# Designing a minibinder for a Paraburkholderia HdeA/HdeB family protein

Target, an HdeA/HdeB family protein from Paraburkholderia: MTHMFRRWLGVLAIATAVNCPDVAHATTAMGVPSCGQWIARKNSVSDKATSESWLLGYLSGLATGTRVDILRDTDYDSLIAWMDNYCNTHPLERVSGGAAQLYIELQGRVPK

Starting binder: DFEDFVFKEFEEDASEETLNRIYELYVELLKGSGFSEEEIEILARNFAFYLQGMFPVFKMKAAQ

Predicted complex (target, then binder):
């Protein structure tokens, strides 16, 4: 009933642009949240939105790169709760380490 | 399709240079599409997160 476009990137219809401003160097795409930052995100609507978007983006990229739809039957709130538990027990880790572990668990649930 | 283009670029060269080039191209396309600066920032950031998840998959394949 709901048609979910997994392509929230808005990719296909975009025309080419001629001039590239300095925006590409303004982002450290390697700025992975720490588990401390993940836990603290609850204190700010902006931090919550950013951290949770990071996790979903990261997992979506993993799904695309591996061509395994690990997110097919996965509930958004369940992913967030899983990462909360991971970070509560691994406060010195990065969220990317938890996301890799979550990916392995989700991949194990996909019928082969 | 841009997603398929990204996949193929990483298959050929799983490097940070390729990652940055793809990101810059996406931002250029966004700027040509009439989005506001705020919208571009959000979309570009979310795309960067997507690339961060995709890139390690190709790095592992390249290491084989």
């Amino acid at each position: 009933m709901t048609h979910m476009f997994r392509r929230w990137l808005g990719v296909l219809a975009i025309a080419t642009a001629v001039n590239c401003p300095d925006v590409a160097h303004a982002t450290t795409a390697m700025g992975v949240p720490s588990c401390g930052q993940w836990i603290a995100r609850k204190n700010s609507v902006s931090d919550k939105a950013t951290s949770e978007s990071w996790l979903l983006g990261y997992l979506s990229g993993l799904a695309t790169g591996t061509r395994v739809d690990i997110l097919r039957d996965t509930d958004y709130d369940s992913l967030i709760a899983w990462m909360d538990n991971y970070c509560n027990t691994h406060p010195l880790e990065r969220v990317s380490g938890g996301a890799a572990q979550l990916y392995i668990e989700l991949q194990g649930r996909v019928p082969k | 399709d841009f997603e398929d283009f990204v996949f193929k670029e990483f298959e050929e060269d799983a490097s940070e240079e390729t990652l940055n080039r793809i990101y810059e191209l996406y931002v250029e396309l966004l700027k040509g599409s009439g989005f506001s600066e705020e919208e571009i920032e959000i979309l570009a950031r979310n795309f960067a997160f997507y690339l961060q998840g995709m890139f390690p998959v190709f790095k592992m394949k390249a290491a084989q």

All structures and binding outcomes here are computer predictions, not measurements.

## L to F at position 19, A to S at position 48

Adding these swaps to the binder should make binding tighter. Position 19 has no steady target contact before or after, while S48 newly grazes target M30. The pose shifts, but the contacts do little to explain the gain. This mutant becomes the working design.

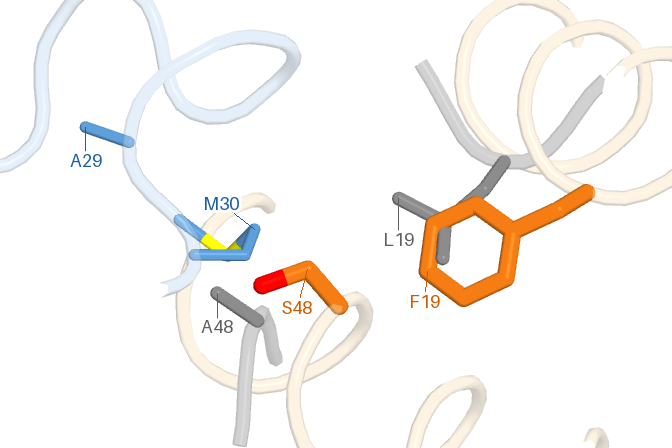
Binder swaps L19F and A48S near target A29 and M30, with old side chains gray, new ones orange and target residues blue. Dashes in these pictures mark polar contacts in a single prediction; the description keeps to bonds found in a majority of the models.

## D to S at position 1, E to L at position 3, L to K at position 43, M to I at position 54

I'd call this mutant a heavy loser for predicted binding, and it finds no reliable pose. Binder L43 lay against target L9 and binder M54 against target G61 and T64. Charged lysine may suit the leucine contact poorly, but no swap is isolated.

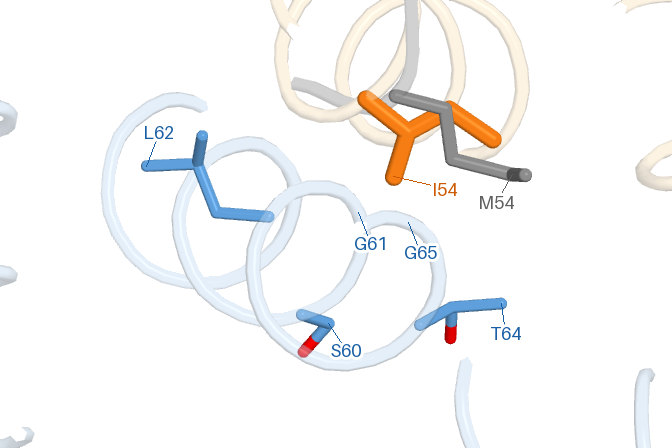
M54I, laid onto the earlier pose, beside target S60, G61, T64 and G65.

## N to S at position 46, Y to D at position 50

These swaps yield a binder expected to grip far less firmly than the working design, with no dependable pose. Binder N46 only brushed the target, whereas Y50 covered target S60, G61 and T64 and hydrogen-bonded to T64. Replacing that broad ring with a short, charged side chain is the likelier cause.

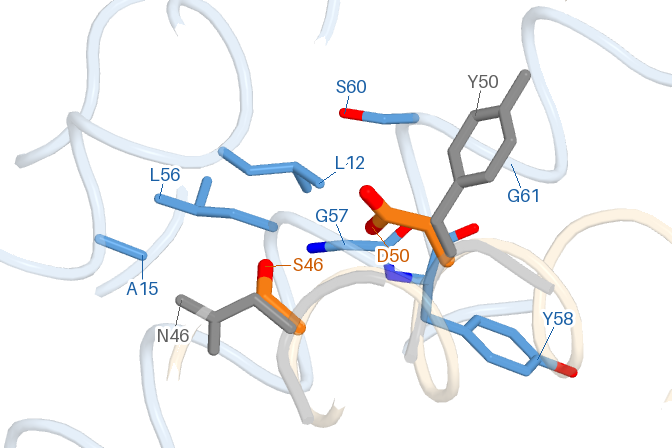
Y50D and N46S, laid onto the earlier pose, near target L12, A15, S60 and G61.

## F to L at position 35, S to Y at position 48, Q to Y at position 52, M to L at position 54

This mutant is likely much looser than the working design. Binder Y52 touches target V32, W54 and Y58 but lacks the glutamine's hydrogen bonds to target W54 and the M30 backbone, plausibly a poor trade. Binder Y48 leans on target M30 and L54 keeps the methionine's contacts. In the shifted pose, binder position 35 leaves target L9, and F7 moves from target G65 and R67 to T64.

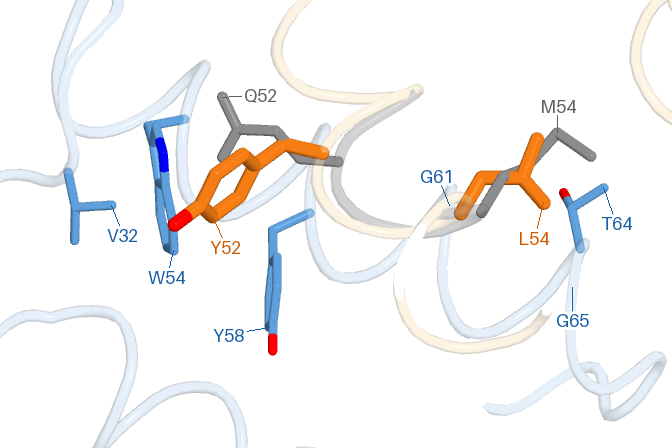
Q52Y and M54L near target V32, W54, Y58 and G61, with the old binder laid onto the new pose.

## F to Y at position 2, F to E at position 7, S to I at position 33, G to L at position 53

Predicted affinity drops sharply, and no convincing pose emerges. Binder F7 rested on target G65 and R67, and binder G53 sat just against target Y58, G61 and L62. Losing the ring or crowding that gap could each hurt, as could disturbing the contacts of binder F2 and S33 with target W8 and F5.

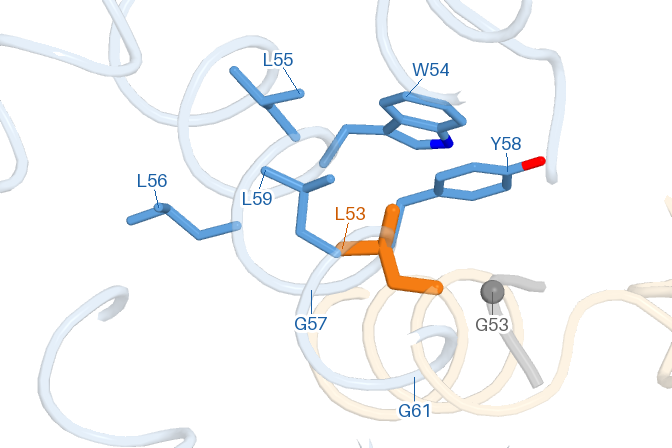
G53L, laid onto the earlier pose, among target W54, G57, Y58 and G61.

## D to E at position 4, G to A at position 53

Adding this pair should make binding far weaker, leaving no trustworthy pose. Binder D4 formed a salt bridge with target R67, and glutamate retains the charge. Suspicion therefore falls on position 53, where even a methyl group may hold the binder's helix off the target's.

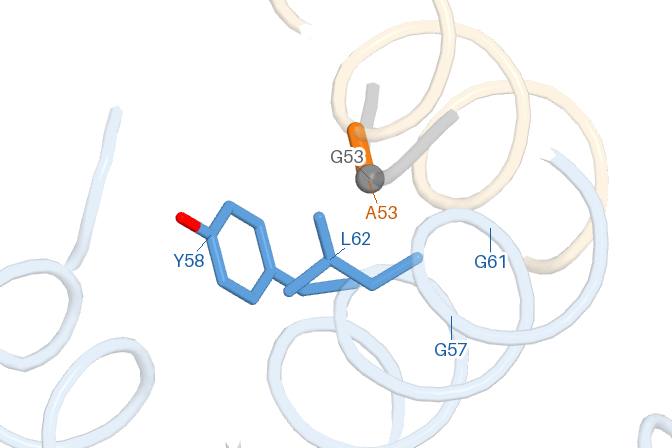
G53A beside target G57, Y58, G61 and L62.

## Y to F at position 23, F to A at position 49

I'd expect this mutant to lose badly to the working design. Binder F49 spanned target S53, W54 and G57, while alanine misses S53 and offers much less surface. Binder position 23 also releases target A26. The pose shifts and binder Q52 loses its hydrogen bond to target W54, which a new one from binder N46 to the target's L12 backbone apparently cannot offset.

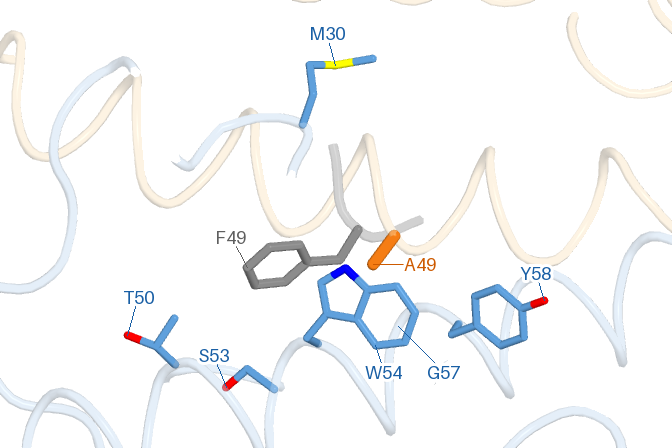
F49A facing target S53, W54 and G57.

## I to Y at position 42, V to Q at position 57

The resulting binder is predicted to hold on far less firmly, without a settled pose. Binder I42 only skimmed target C20, but V57 nestled against target L62, G65 and T66. Glutamine may be too long and polar there, though the bulky tyrosine could also interfere.

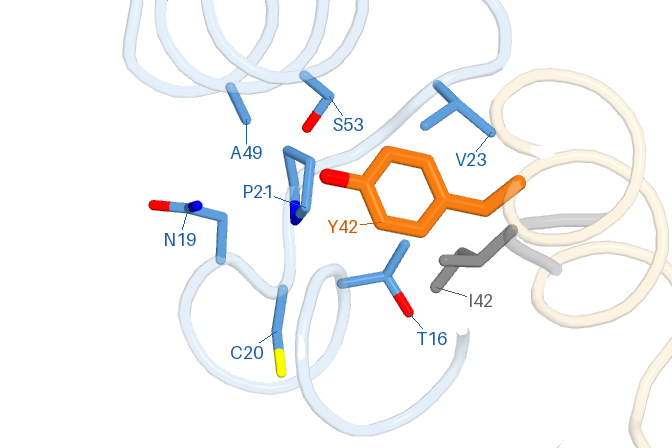
I42Y near target T16, C20, P21 and V23.

## E to A at position 41, P to F at position 56

This mutant is likely much tighter and becomes the working design. Binder P56 hardly reached target Y58, whereas F56 lies against both Y58 and L62. Covering that hydrophobic patch probably helps, and removing proline may steady the binder's helix. The pose shifts, with binder position 41 leaving target V23 and binder F58 loosening from target G65.

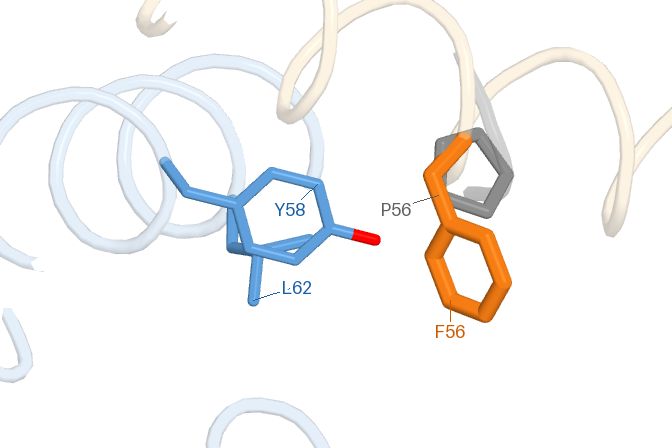
P56F beside target Y58 and L62.

## F to Y at position 7, G to Y at position 53, M to T at position 54, F to T at position 58

Computed affinity falls steeply, and the pose is uncertain. Tyrosine probably cannot fit where binder G53 approached target G61. The other swaps disturb the binder's cover over target G61, T64, G65 and R67, so the blame may be shared.

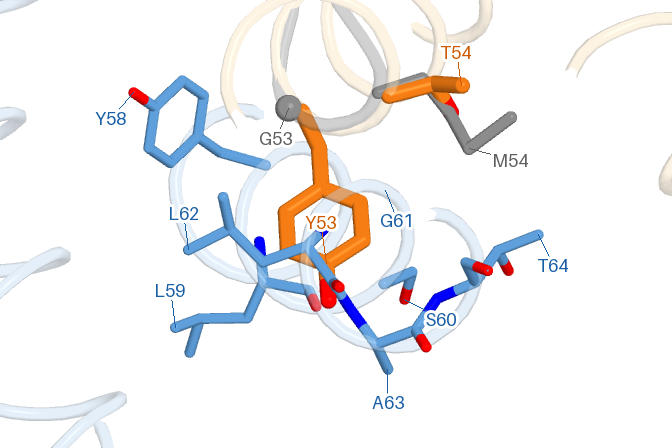
G53Y and M54T, laid onto the earlier pose, along target Y58 to T64.

## D to E at position 13, M to I at position 54

Adding these swaps should leave binding about the same. Binder position 13 stays clear of the target, and I54 meets target G61 and T64 as methionine did. The shifted pose adds contacts through binder F7, F19 and N20 but drops a hydrogen bond from binder K61 to the target's G65 backbone. The working design is unchanged.

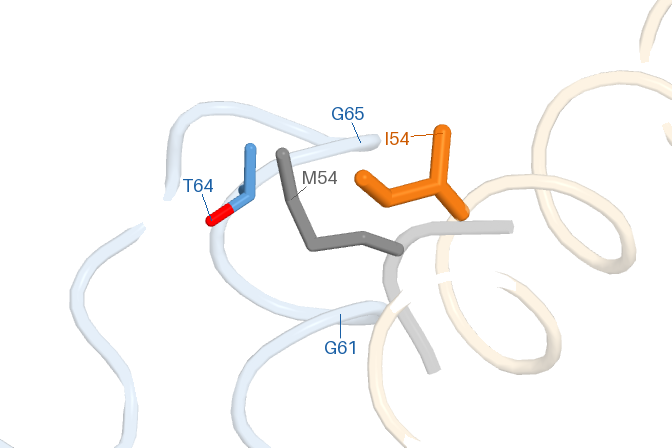
M54I beside target G61, T64 and G65.

## E to L at position 3, F to W at position 7

I'd call this pair a loser for predicted binding. Binder position 3 has no steady contact either way, and W7 touches target G65 and R67 just as phenylalanine did. The pose shifts, but the contacts leave the loss unexplained.

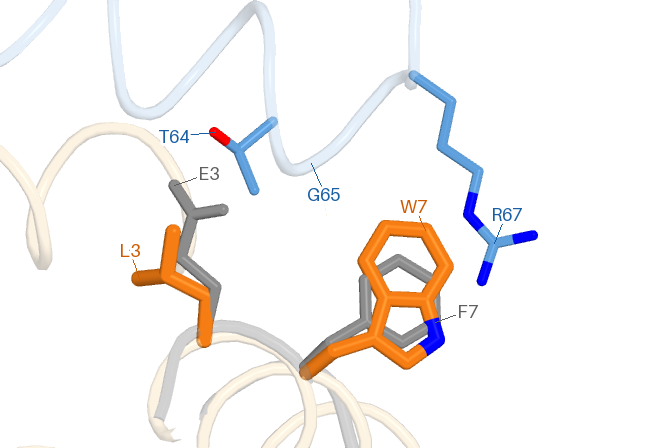
F7W and E3L near target T64, G65 and R67, with the old binder laid onto the new pose.

## Q to Y at position 52, V to E at position 57

These swaps yield a far weaker modelled grip and no credible pose. Tyrosine again displaces the binder glutamine that hydrogen-bonded to target M30 and W54, while glutamate brings a charge toward target L62. Either could be costly.

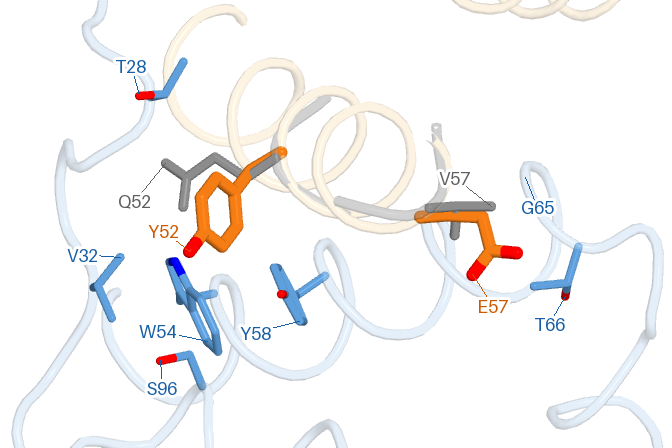
Q52Y and V57E, laid onto the earlier pose, near target W54, Y58, G65 and T66.

## E to N at position 16, R to L at position 45, N to Q at position 46, S to D at position 48

This mutant is likely looser than the working design. The hydrogen bonds from binder E16 to target T28 and from binder R45 to target T50 disappear, as does position 48's light touch on target M30. In the shifted pose, binder L45 reaches target V23, and Q46 meets target L9 and L12 and hydrogen-bonds to T16. These gains seem insufficient.

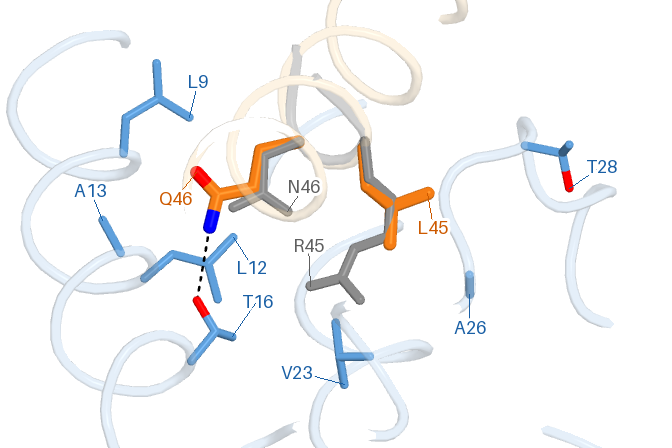
R45L and N46Q near target L9, L12, T16 and V23, with the old binder laid onto the new pose.

## D to S at position 1, E to K at position 12, I to V at position 40, M to I at position 54

Predicted affinity rises, and this mutant becomes the working design. Only binder position 54 touches the target, still at G61 and T64. Binder F7 gains target T64 and Q52 gains target A29, while K61 loses its backbone hydrogen bond. Isoleucine at 54 was neutral in an earlier pairing, so the other swaps may help indirectly, but the cause is unclear.

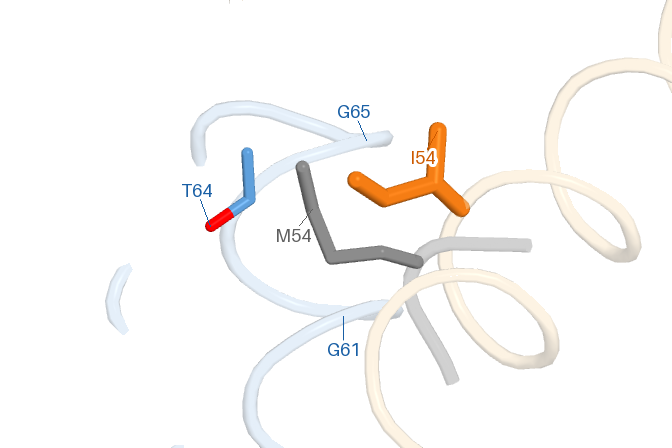
M54I next to target G61, T64 and G65.

## F to W at position 49, V to S at position 57

Adding this pair should weaken binding greatly. Binder W49 reaches target T50 but leaves G57, and binder S57 keeps target G65 while losing L62 and T66. Tryptophan may be too large to seat well, and serine too small and polar.

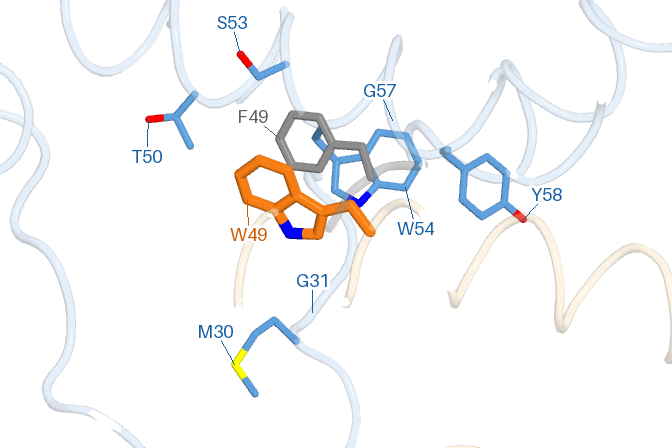
F49W near target T50, S53, W54 and G57.

## E to K at position 24, V to T at position 57

I'd expect this mutant to lose to the working design. Binder T57 keeps valine's contacts with target L62, G65 and T66, but its hydroxyl may suit that spot less than a methyl. Binder position 24 loses a faint contact with target H25. The pose also shifts, drawing binder E16, F19 and Q52 off target T28, with the last two moving onto M30.

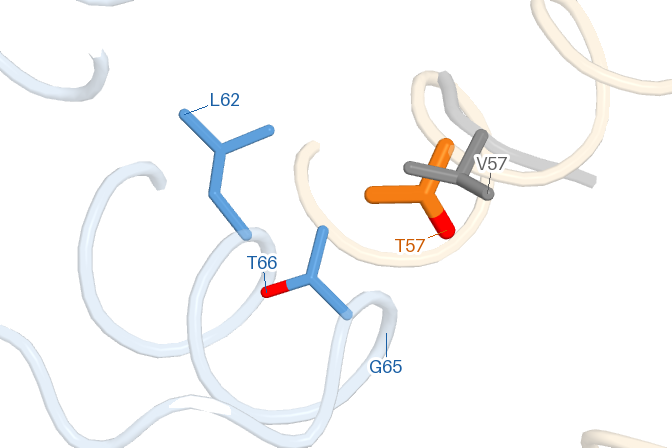
V57T beside target L62, G65 and T66.

## Y to Q at position 23, G to M at position 53

These swaps yield a binder predicted to grip far less firmly, with no reliable pose. Binder Y23 had rested on target A26. Every mutant with a side chain at binder position 53 fares this poorly, suggesting a lack of room, although each carries other swaps.

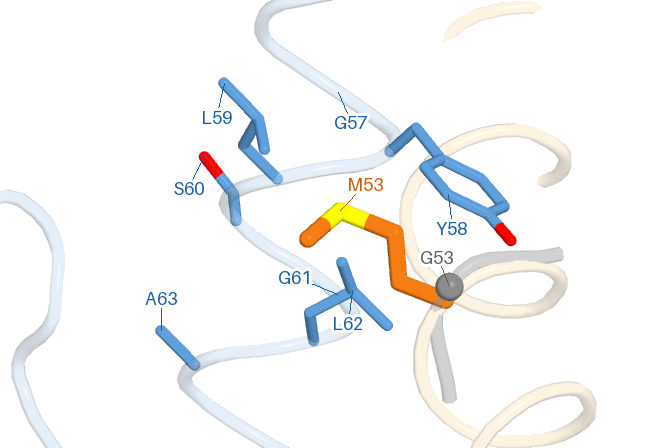
G53M, laid onto the earlier pose, among target G57, Y58, G61 and L62.

## The final design and what the target favors

The best design carries S1, K12, F19, V40, A41, S48, I54 and F56. Its interface is confidently modelled, and it is predicted to bind far better than the start.

Final binder: SFEDFVFKEFEKDASEETFNRIYELYVELLKGSGFSEEEVAILARNFSFYLQGIFFVFKMKAAQ

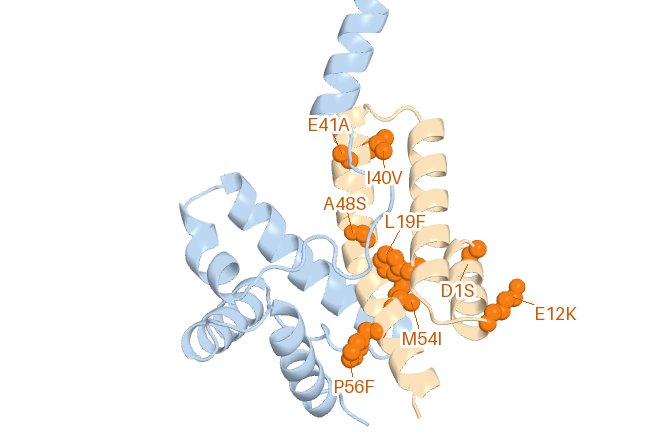
The final complex, with the target pale blue, the binder pale orange and side chains that differ from the start as orange spheres.

The predictions favor a binder helix lying close along the target helix from S53 to T66. Target G57, G61 and G65 have no side chains, so the binder seems to need to supply the bulk: F49 over G57, Y50 and isoleucine or methionine at 54 over G61 and T64, and nonpolar V57 over L62 and G65. Binder position 53 appears to need glycine, and position 56 favors a hydrophobic ring against target Y58 and L62.

Polar contacts are favored where they have partners, with binder Q52 bonding to target W54 and the M30 backbone, and binder Y50 to target T64. At the edges, binder F7 meets target T64 and R67, while binder E16, F19, Y23 and F55 cover the target loop from A26 to T28.

Since swaps came in groups, single-position lessons remain inferences. The predictions argue against any side chain at binder position 53, polar residues at 57, tyrosine at 52, aspartate at 50, and shrinking or enlarging the phenylalanine at 49.